Biochemist: Which surface of the target does this binder cover? The target is an NlpC/P60 domain-containing protein from Mortierellaceae, and the binder is a minibinder of 70 residues.
Target sequence: MQFSLTTAALVLSAISTVLAYSPGAAIAAARHEIGTPYVWGGGHGAAPGKSGGGYDCSGLVRYAVSRGGGPDLNGSTRTQVNDRRLFAINEADRRPGDLQFFSPGNIHHVVLYAGNSGGRETMIEAQQTGVPVHEVTLRRGGVWRRVR
Starting binder: VPDLDPPDEVREEFPGFVGEIIERRPNSFVVRLSRRLPDGSTEYVDLELYYDERGNERWRVLERRRERRQ

Structural biologist: It covers a groove lined mostly by loops, with a prominent tryptophan, Trp40, near its centre. On one side lie the target's Cys57, Ser58, Ser76, Thr77, Arg78 and Thr79; on the other, His108, His109 and the loop from Gln127 to Thr129. The binder brings three elements. Its N-terminal loop runs along the groove, and the start of its helix sits beside Ser76. Its sheet lays Phe29, Val31, Leu33 and Leu49 against Trp40, while Glu57 forms a salt bridge with the target's Arg78. Everything we discuss, structures and binding outcomes alike, is computed; nothing has been measured.

Biochemist: Start with a pair: leucine 4 to proline in the N-terminal loop, and valine 18 to threonine in the first strand. How should that design rank against the starting binder?

Structural biologist: Far above it, by prediction, so both substitutions are carried forward. Neither new residue changes its own contacts much. Pro4 keeps a backbone hydrogen bond to the target's Trp40 and still packs against His108, and Thr18 stays against Val39 and Gly52. The gains are next door: the binder's Pro2 now reaches His109 and Gln127, and Asp3 pairs backbone to backbone with Gln127. Proline's stiffness may help settle the loop, but the two substitutions aren't separated.

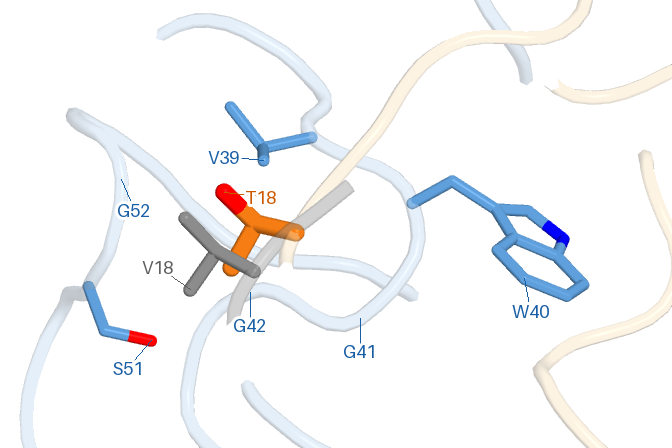
Valine 18 to threonine, with the old side chain in gray, the new one in orange and the target's residues, including Val39, Gly41 and Gly52, in blue. Each close-up shows one of several predicted models, with close polar atoms joined by dashes; the discussion ignores those that don't recur across predictions.

Biochemist: Next, phenylalanine 29 to arginine, in the second strand. Is it an improvement over the incumbent?

Structural biologist: No, it's a predicted step backward, so phenylalanine stays. Phe29 lies against the target's Trp40. Arginine gives up that contact and comes close to the target's Arg78. Losing an aromatic surface and setting two positive charges near each other would both plausibly cost binding.

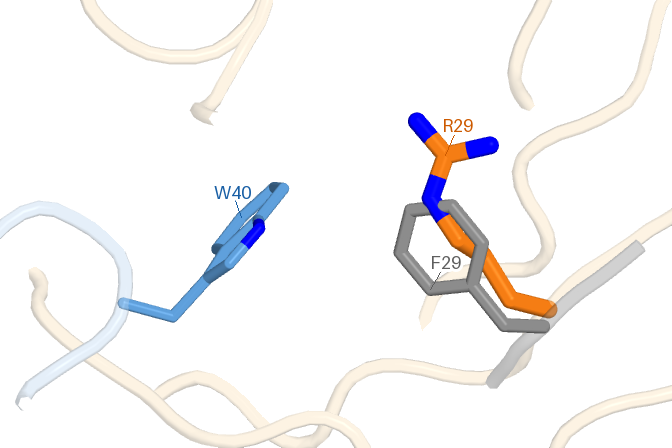
Phenylalanine 29 to arginine, shown with the target's Trp40.

Biochemist: Does the binder hold the target better with leucine 49 to tryptophan, in the third strand?

Structural biologist: No, much worse, according to the model, and the incumbent stands. Leu49 packs against the target's Trp40, whereas the new tryptophan makes only marginal contact with Trp40 and Arg78. Its neighbours suffer too: the binder's Pro7 and Ile21 both lose Trp40, though Ile21 picks up Thr129. Perhaps the larger side chain is too bulky for this spot.

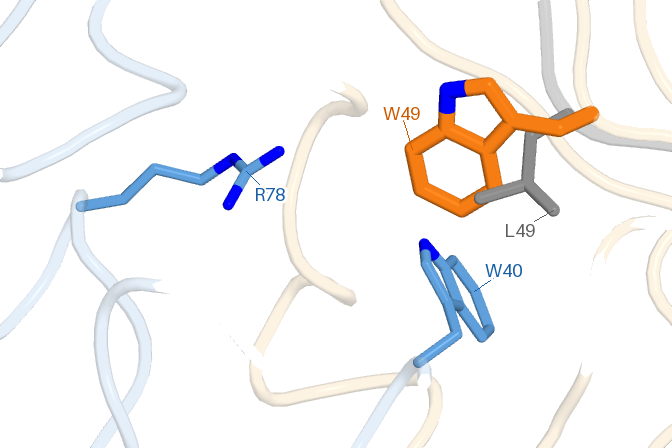
Leucine 49 to tryptophan, shown with the target's Trp40 and Arg78.

Biochemist: Now proline 7 to asparagine and aspartate 8 to histidine, where the loop meets the helix. Does that pair leave binding unchanged?

Structural biologist: No, predicted binding goes down sharply, and neither is kept. In the incumbent, Pro7 rests on the target's Trp40, while Asp8 hydrogen-bonds to Ser76 and Thr79. The model can't place the variant reliably, so it has no new contacts worth reading. Trading a nonpolar residue for a polar one against tryptophan may hurt, but the pair can't be split.

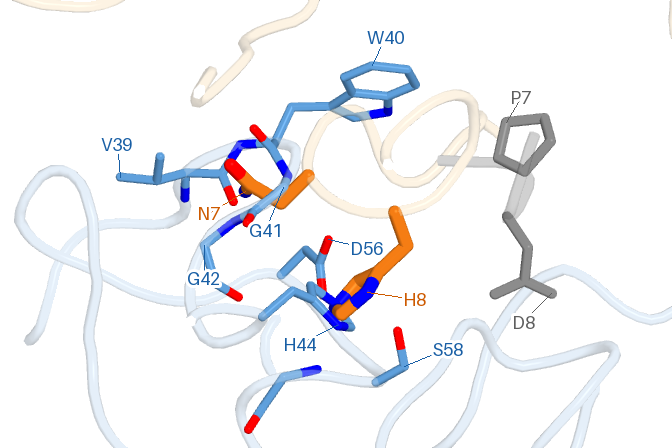
Proline 7 to asparagine and aspartate 8 to histidine, with the variant laid onto the earlier design's pose near the target's Trp40, His44 and Ser58.

Biochemist: Take aspartate 5 to glutamate with proline 6 to isoleucine, both in the loop. Is complex formation favoured or disfavoured?

Structural biologist: Strongly disfavoured, the predictions say, so the incumbent keeps Asp5 and Pro6. Asp5 is the busiest residue in the loop. It hydrogen-bonds to the target's Ser58 and Thr77, forms a salt bridge with Arg78, touches Cys57 and pairs through its backbone with His108. Glu5 keeps Ser58 and Thr77 but loses Arg78, Cys57 and His108. Ile6 still covers Trp40 and Gly41, as proline did. Nearby, the binder's Pro2 shifts to His108, and Asp3 loses Gln127. Glutamate has the same charge but is longer, so length may matter here, though isoleucine can't be ruled out as a cause.

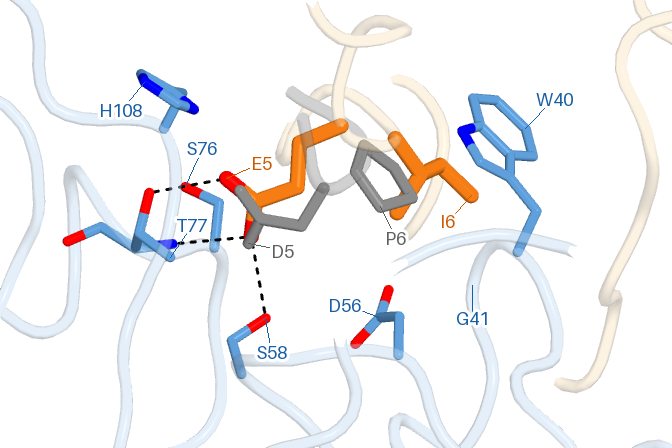
Aspartate 5 to glutamate and proline 6 to isoleucine, shown with the target's Trp40, Ser58, Thr77 and His108.

Biochemist: Consider valine 1 to alanine, at the very start of the chain. Does it raise, lower or preserve binding?

Structural biologist: It raises it, by prediction, and alanine joins the incumbent. The contacts don't say why: both residues only graze the target's Gln128.

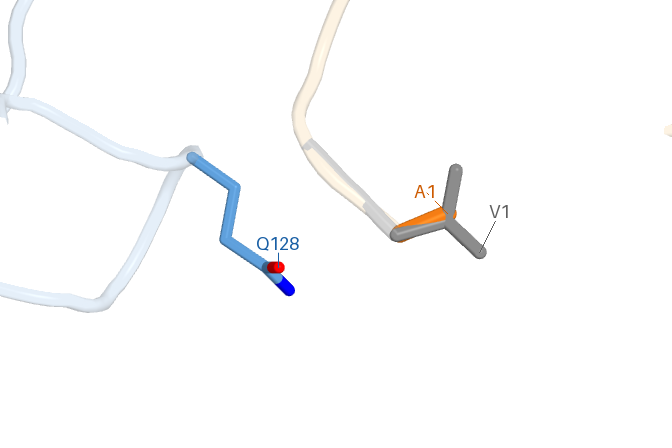
Valine 1 to alanine, shown with the target's Gln128.

Biochemist: With alanine 1 in place, try aspartate 3 to histidine together with phenylalanine 29 to leucine. Where does that rank?

Structural biologist: Far below the incumbent in the predictions, so both are dropped. Asp3 pairs through its backbone with the target's Gln127, and its side chain hydrogen-bonds to Thr129. His3 only skims Gln128, and Leu29 finds no steady partner where phenylalanine had Trp40. The whole pose shifts: the binder's Asp5 turns to Tyr38 and Thr129, while Pro4 loses its backbone bond to Trp40. Losing aspartate's negative charge may matter, but leucine 29 could share the blame.

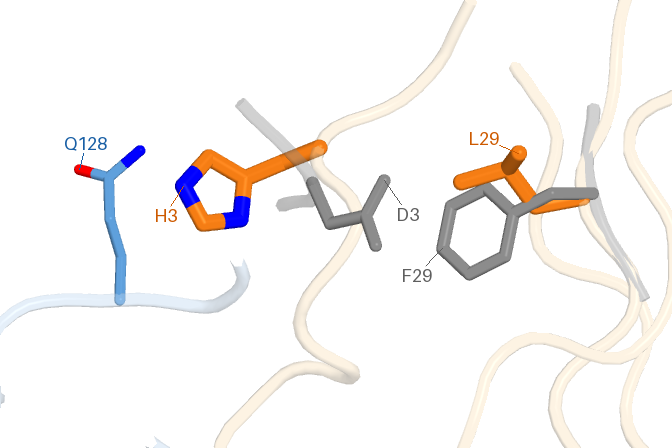
Aspartate 3 to histidine and phenylalanine 29 to leucine, with the old binder laid onto the new pose near the target's Gln128.

Biochemist: Is proline 6 to asparagine, paired with arginine 24 to lysine in the first strand, an improvement?

Structural biologist: No, it's a large predicted step backward, and the incumbent is unchanged. Pro6 sits on the target's Trp40 and Gly41, while Arg24 scarcely meets Gln128 and Thr129. The variant gets no dependable pose. Asparagine's polarity is a poor match for tryptophan, which makes position 6 the likelier culprit, but this design doesn't prove it.

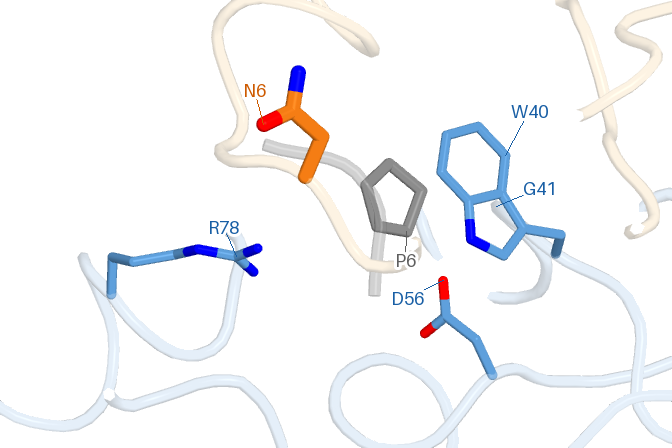
Proline 6 to asparagine, with the variant laid onto the earlier design's pose near the target's Trp40 and Gly41.

Biochemist: Does the binder do better with valine 10 to isoleucine, in the helix?

Structural biologist: No, it's predicted to do worse, so valine stays. Both side chains pack against the target's Trp40, so the listed contacts don't explain the drop. Isoleucine is slightly larger, and mild crowding is one possibility.

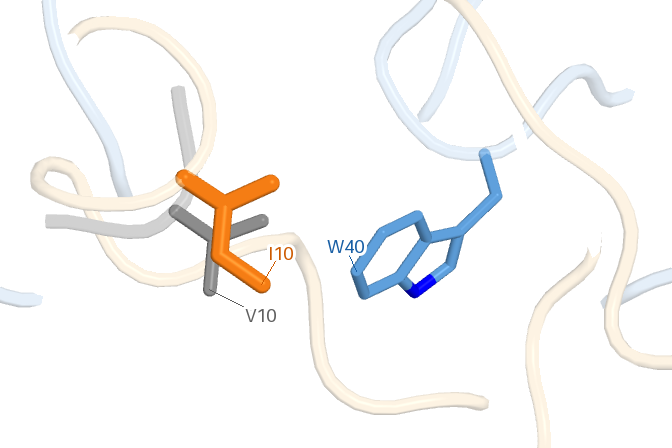
Valine 10 to isoleucine, shown with the target's Trp40.

Biochemist: Aspartate 8 to leucine, along with leucine 49 to valine: is binding unchanged?

Structural biologist: No, it falls a long way in the model, and both originals remain. Asp8 hydrogen-bonds to the target's Ser76 and Thr79, which leucine's side chain cannot do. Leu49 covers Trp40, and valine is smaller. No trustworthy pose emerges, so the loss can't be assigned to either one.

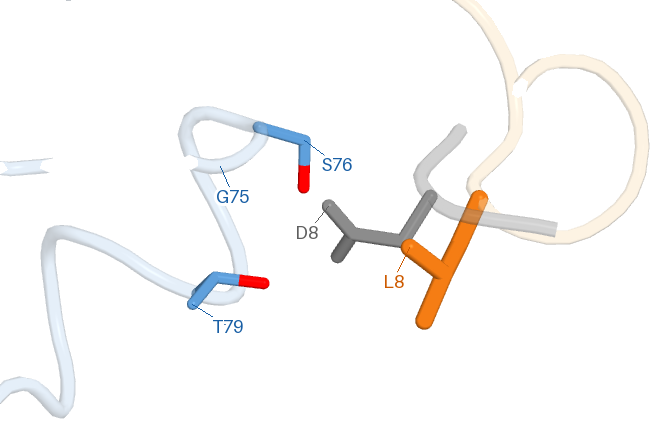
Aspartate 8 to leucine, shown with the target's Gly75, Ser76 and Thr79.

Biochemist: Return to position 18 and change threonine 18 to leucine. Is complex formation favoured or disfavoured?

Structural biologist: Favoured, by prediction, and leucine 18 is carried forward. Threonine touches the target's Val39, Gly41 and Gly52; leucine keeps Val39 and Gly41 and trades Gly52 for Ser51. Its larger nonpolar surface probably suits Val39 better.

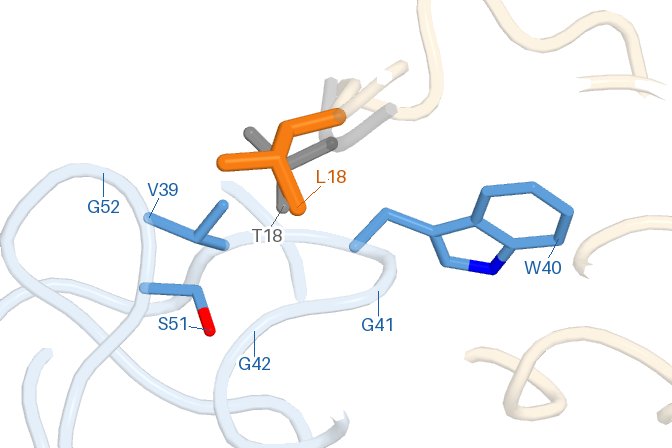
Threonine 18 to leucine, shown with the target's Val39, Gly41, Ser51 and Gly52.

Biochemist: Against that updated incumbent, consider aspartate 3 to isoleucine with proline 6 to lysine. Does binding rise, fall or hold?

Structural biologist: It falls heavily in the predictions, so neither is adopted. Isoleucine's side chain can't replace Asp3's hydrogen bonds to the target's Thr129, and lysine puts a charge where Pro6 covers Trp40 and Gly41. Either could be responsible, and the model offers no reliable pose to decide between them.

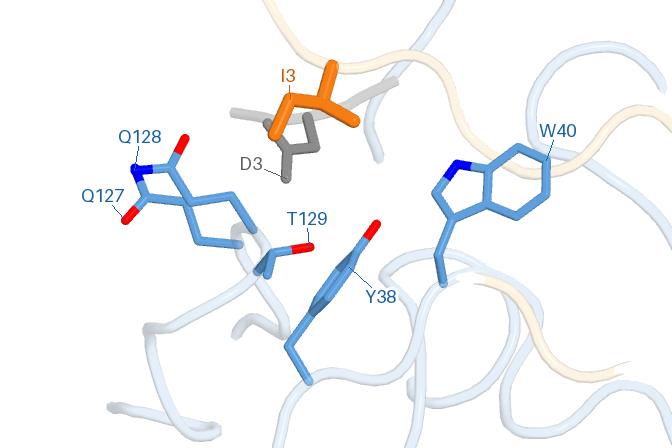
Aspartate 3 to isoleucine, shown with the target's Gln127, Gln128 and Thr129.

Biochemist: How does glutamate 57 to arginine, in the fourth strand, rank against the incumbent?

Structural biologist: Below it, as modelled, so glutamate is retained. Glu57 forms a salt bridge with the target's Arg78. Arg57 still packs against Arg78, but now like charges face each other, which probably accounts for the loss. The binder's Asp5 also gives up its own salt bridge and backbone hydrogen bond to Arg78.

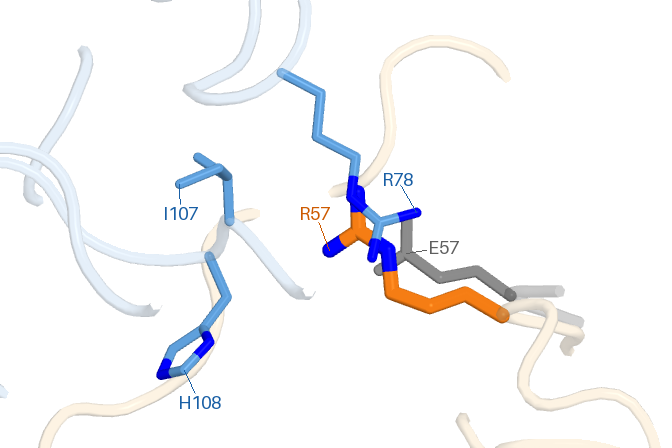
Glutamate 57 to arginine, shown with the target's Arg78, Ile107 and His108.

Biochemist: Is aspartate 8 to glutamate, combined with leucine 18 to valine, an improvement?

Structural biologist: No, the predictions make it a large step backward, and the incumbent holds. Glu8 swaps its hydrogen bonds with the target's Ser76 and Thr79 for others with Thr77. Val18 keeps Val39 but loses Gly41 and Ser51. The binder's Arg11 gains Ser76, yet Asp3 loses its bonds to Gln127 and to the Thr129 side chain, and Pro4 loses its backbone bond to Trp40. Glutamate's extra length may disturb the loop, but valine changed at the same time.

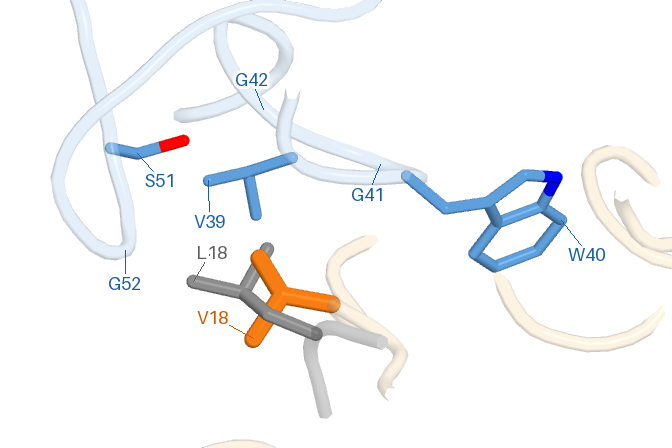
Leucine 18 to valine, shown with the target's Val39, Gly41 and Ser51.

Biochemist: Does the binder grip the target better with alanine 1 to threonine?

Structural biologist: No, about the same, by prediction, so alanine stays. Threonine brushes Gln127 as well as Gln128 on the target, and such faint contact fits a negligible effect.

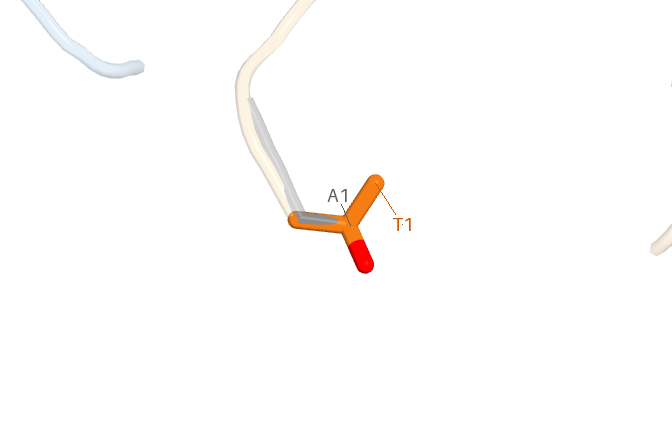
Alanine 1 to threonine, with no target residue close enough to be drawn.

Biochemist: Does aspartate 5 to tyrosine leave binding unchanged?

Structural biologist: No, predicted binding drops steeply, and aspartate stays. This substitution stands alone, so the loss belongs to position 5. Tyrosine is bulky and lacks the negative charge that Asp5 offers the target's Arg78. The variant has no pose firm enough to interpret.

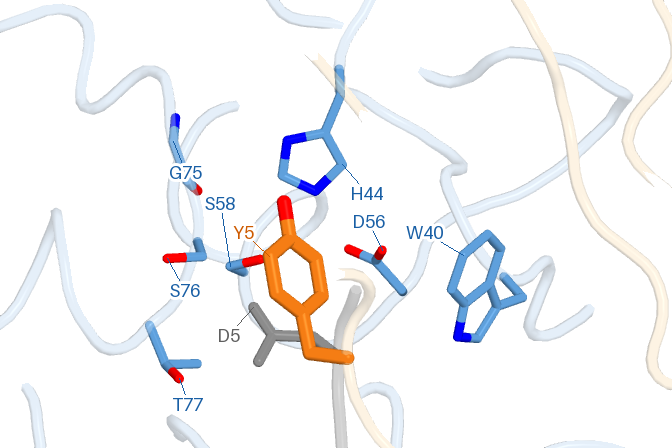
Aspartate 5 to tyrosine, shown with the target's Asp56, Ser58, Ser76 and Thr77.

Biochemist: And glycine 19 to isoleucine, in the first strand: favoured or disfavoured?

Structural biologist: Strongly disfavoured in the model, so glycine remains. Gly19 pairs backbone to backbone with the target's Trp40. Isoleucine adds bulk where glycine has no side chain, which may block that close approach. Again, no solid pose is available.

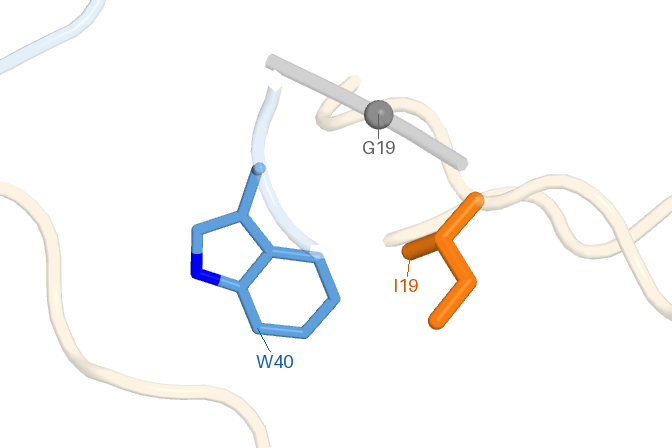
Glycine 19 to isoleucine, shown with the target's Trp40.

Biochemist: So which design finishes on top?

Structural biologist: The one carrying alanine 1, proline 4 and leucine 18, predicted to bind far better than the starting binder.
Best design: APDPDPPDEVREEFPGFLGEIIERRPNSFVVRLSRRLPDGSTEYVDLELYYDERGNERWRVLERRRERRQ

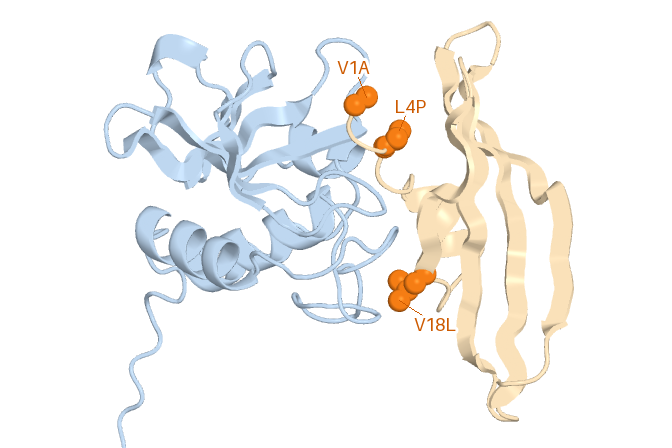
The whole final complex, with the target in pale blue, the binder in pale orange and the side chains that differ from the start as orange spheres.

Biochemist: What, then, does this target want from a binder?

Structural biologist: The predictions favor a nonpolar cover over the target's Trp40, closely fitted. Phenylalanine at 29 beats arginine, valine at 10 beats isoleucine, and leucine at 49 beats tryptophan. Prolines 6 and 7 belong to the same cover; every replacement tried there lost, but always alongside another substitution. Position 19 should stay glycine, and position 18 prefers leucine to threonine beside Val39.

Around that cover, the predictions favor negative charge. Aspartate 5 is the clearest case, since tyrosine alone is very costly there; glutamate also lost, but with a partner. Glutamate 57 suits Arg78, and arginine doesn't. Aspartates 3 and 8 look important for Thr129 and for Ser76 with Thr79, although their replacements were never tested alone. Proline 4 is promising but arrived with threonine 18, so its own share is unknown. Position 1 is tolerant: alanine and threonine are level, and alanine is ahead of valine.

What to avoid is positive charge facing Arg78, extra bulk at positions 19 and 49, and loss of the acid at position 5.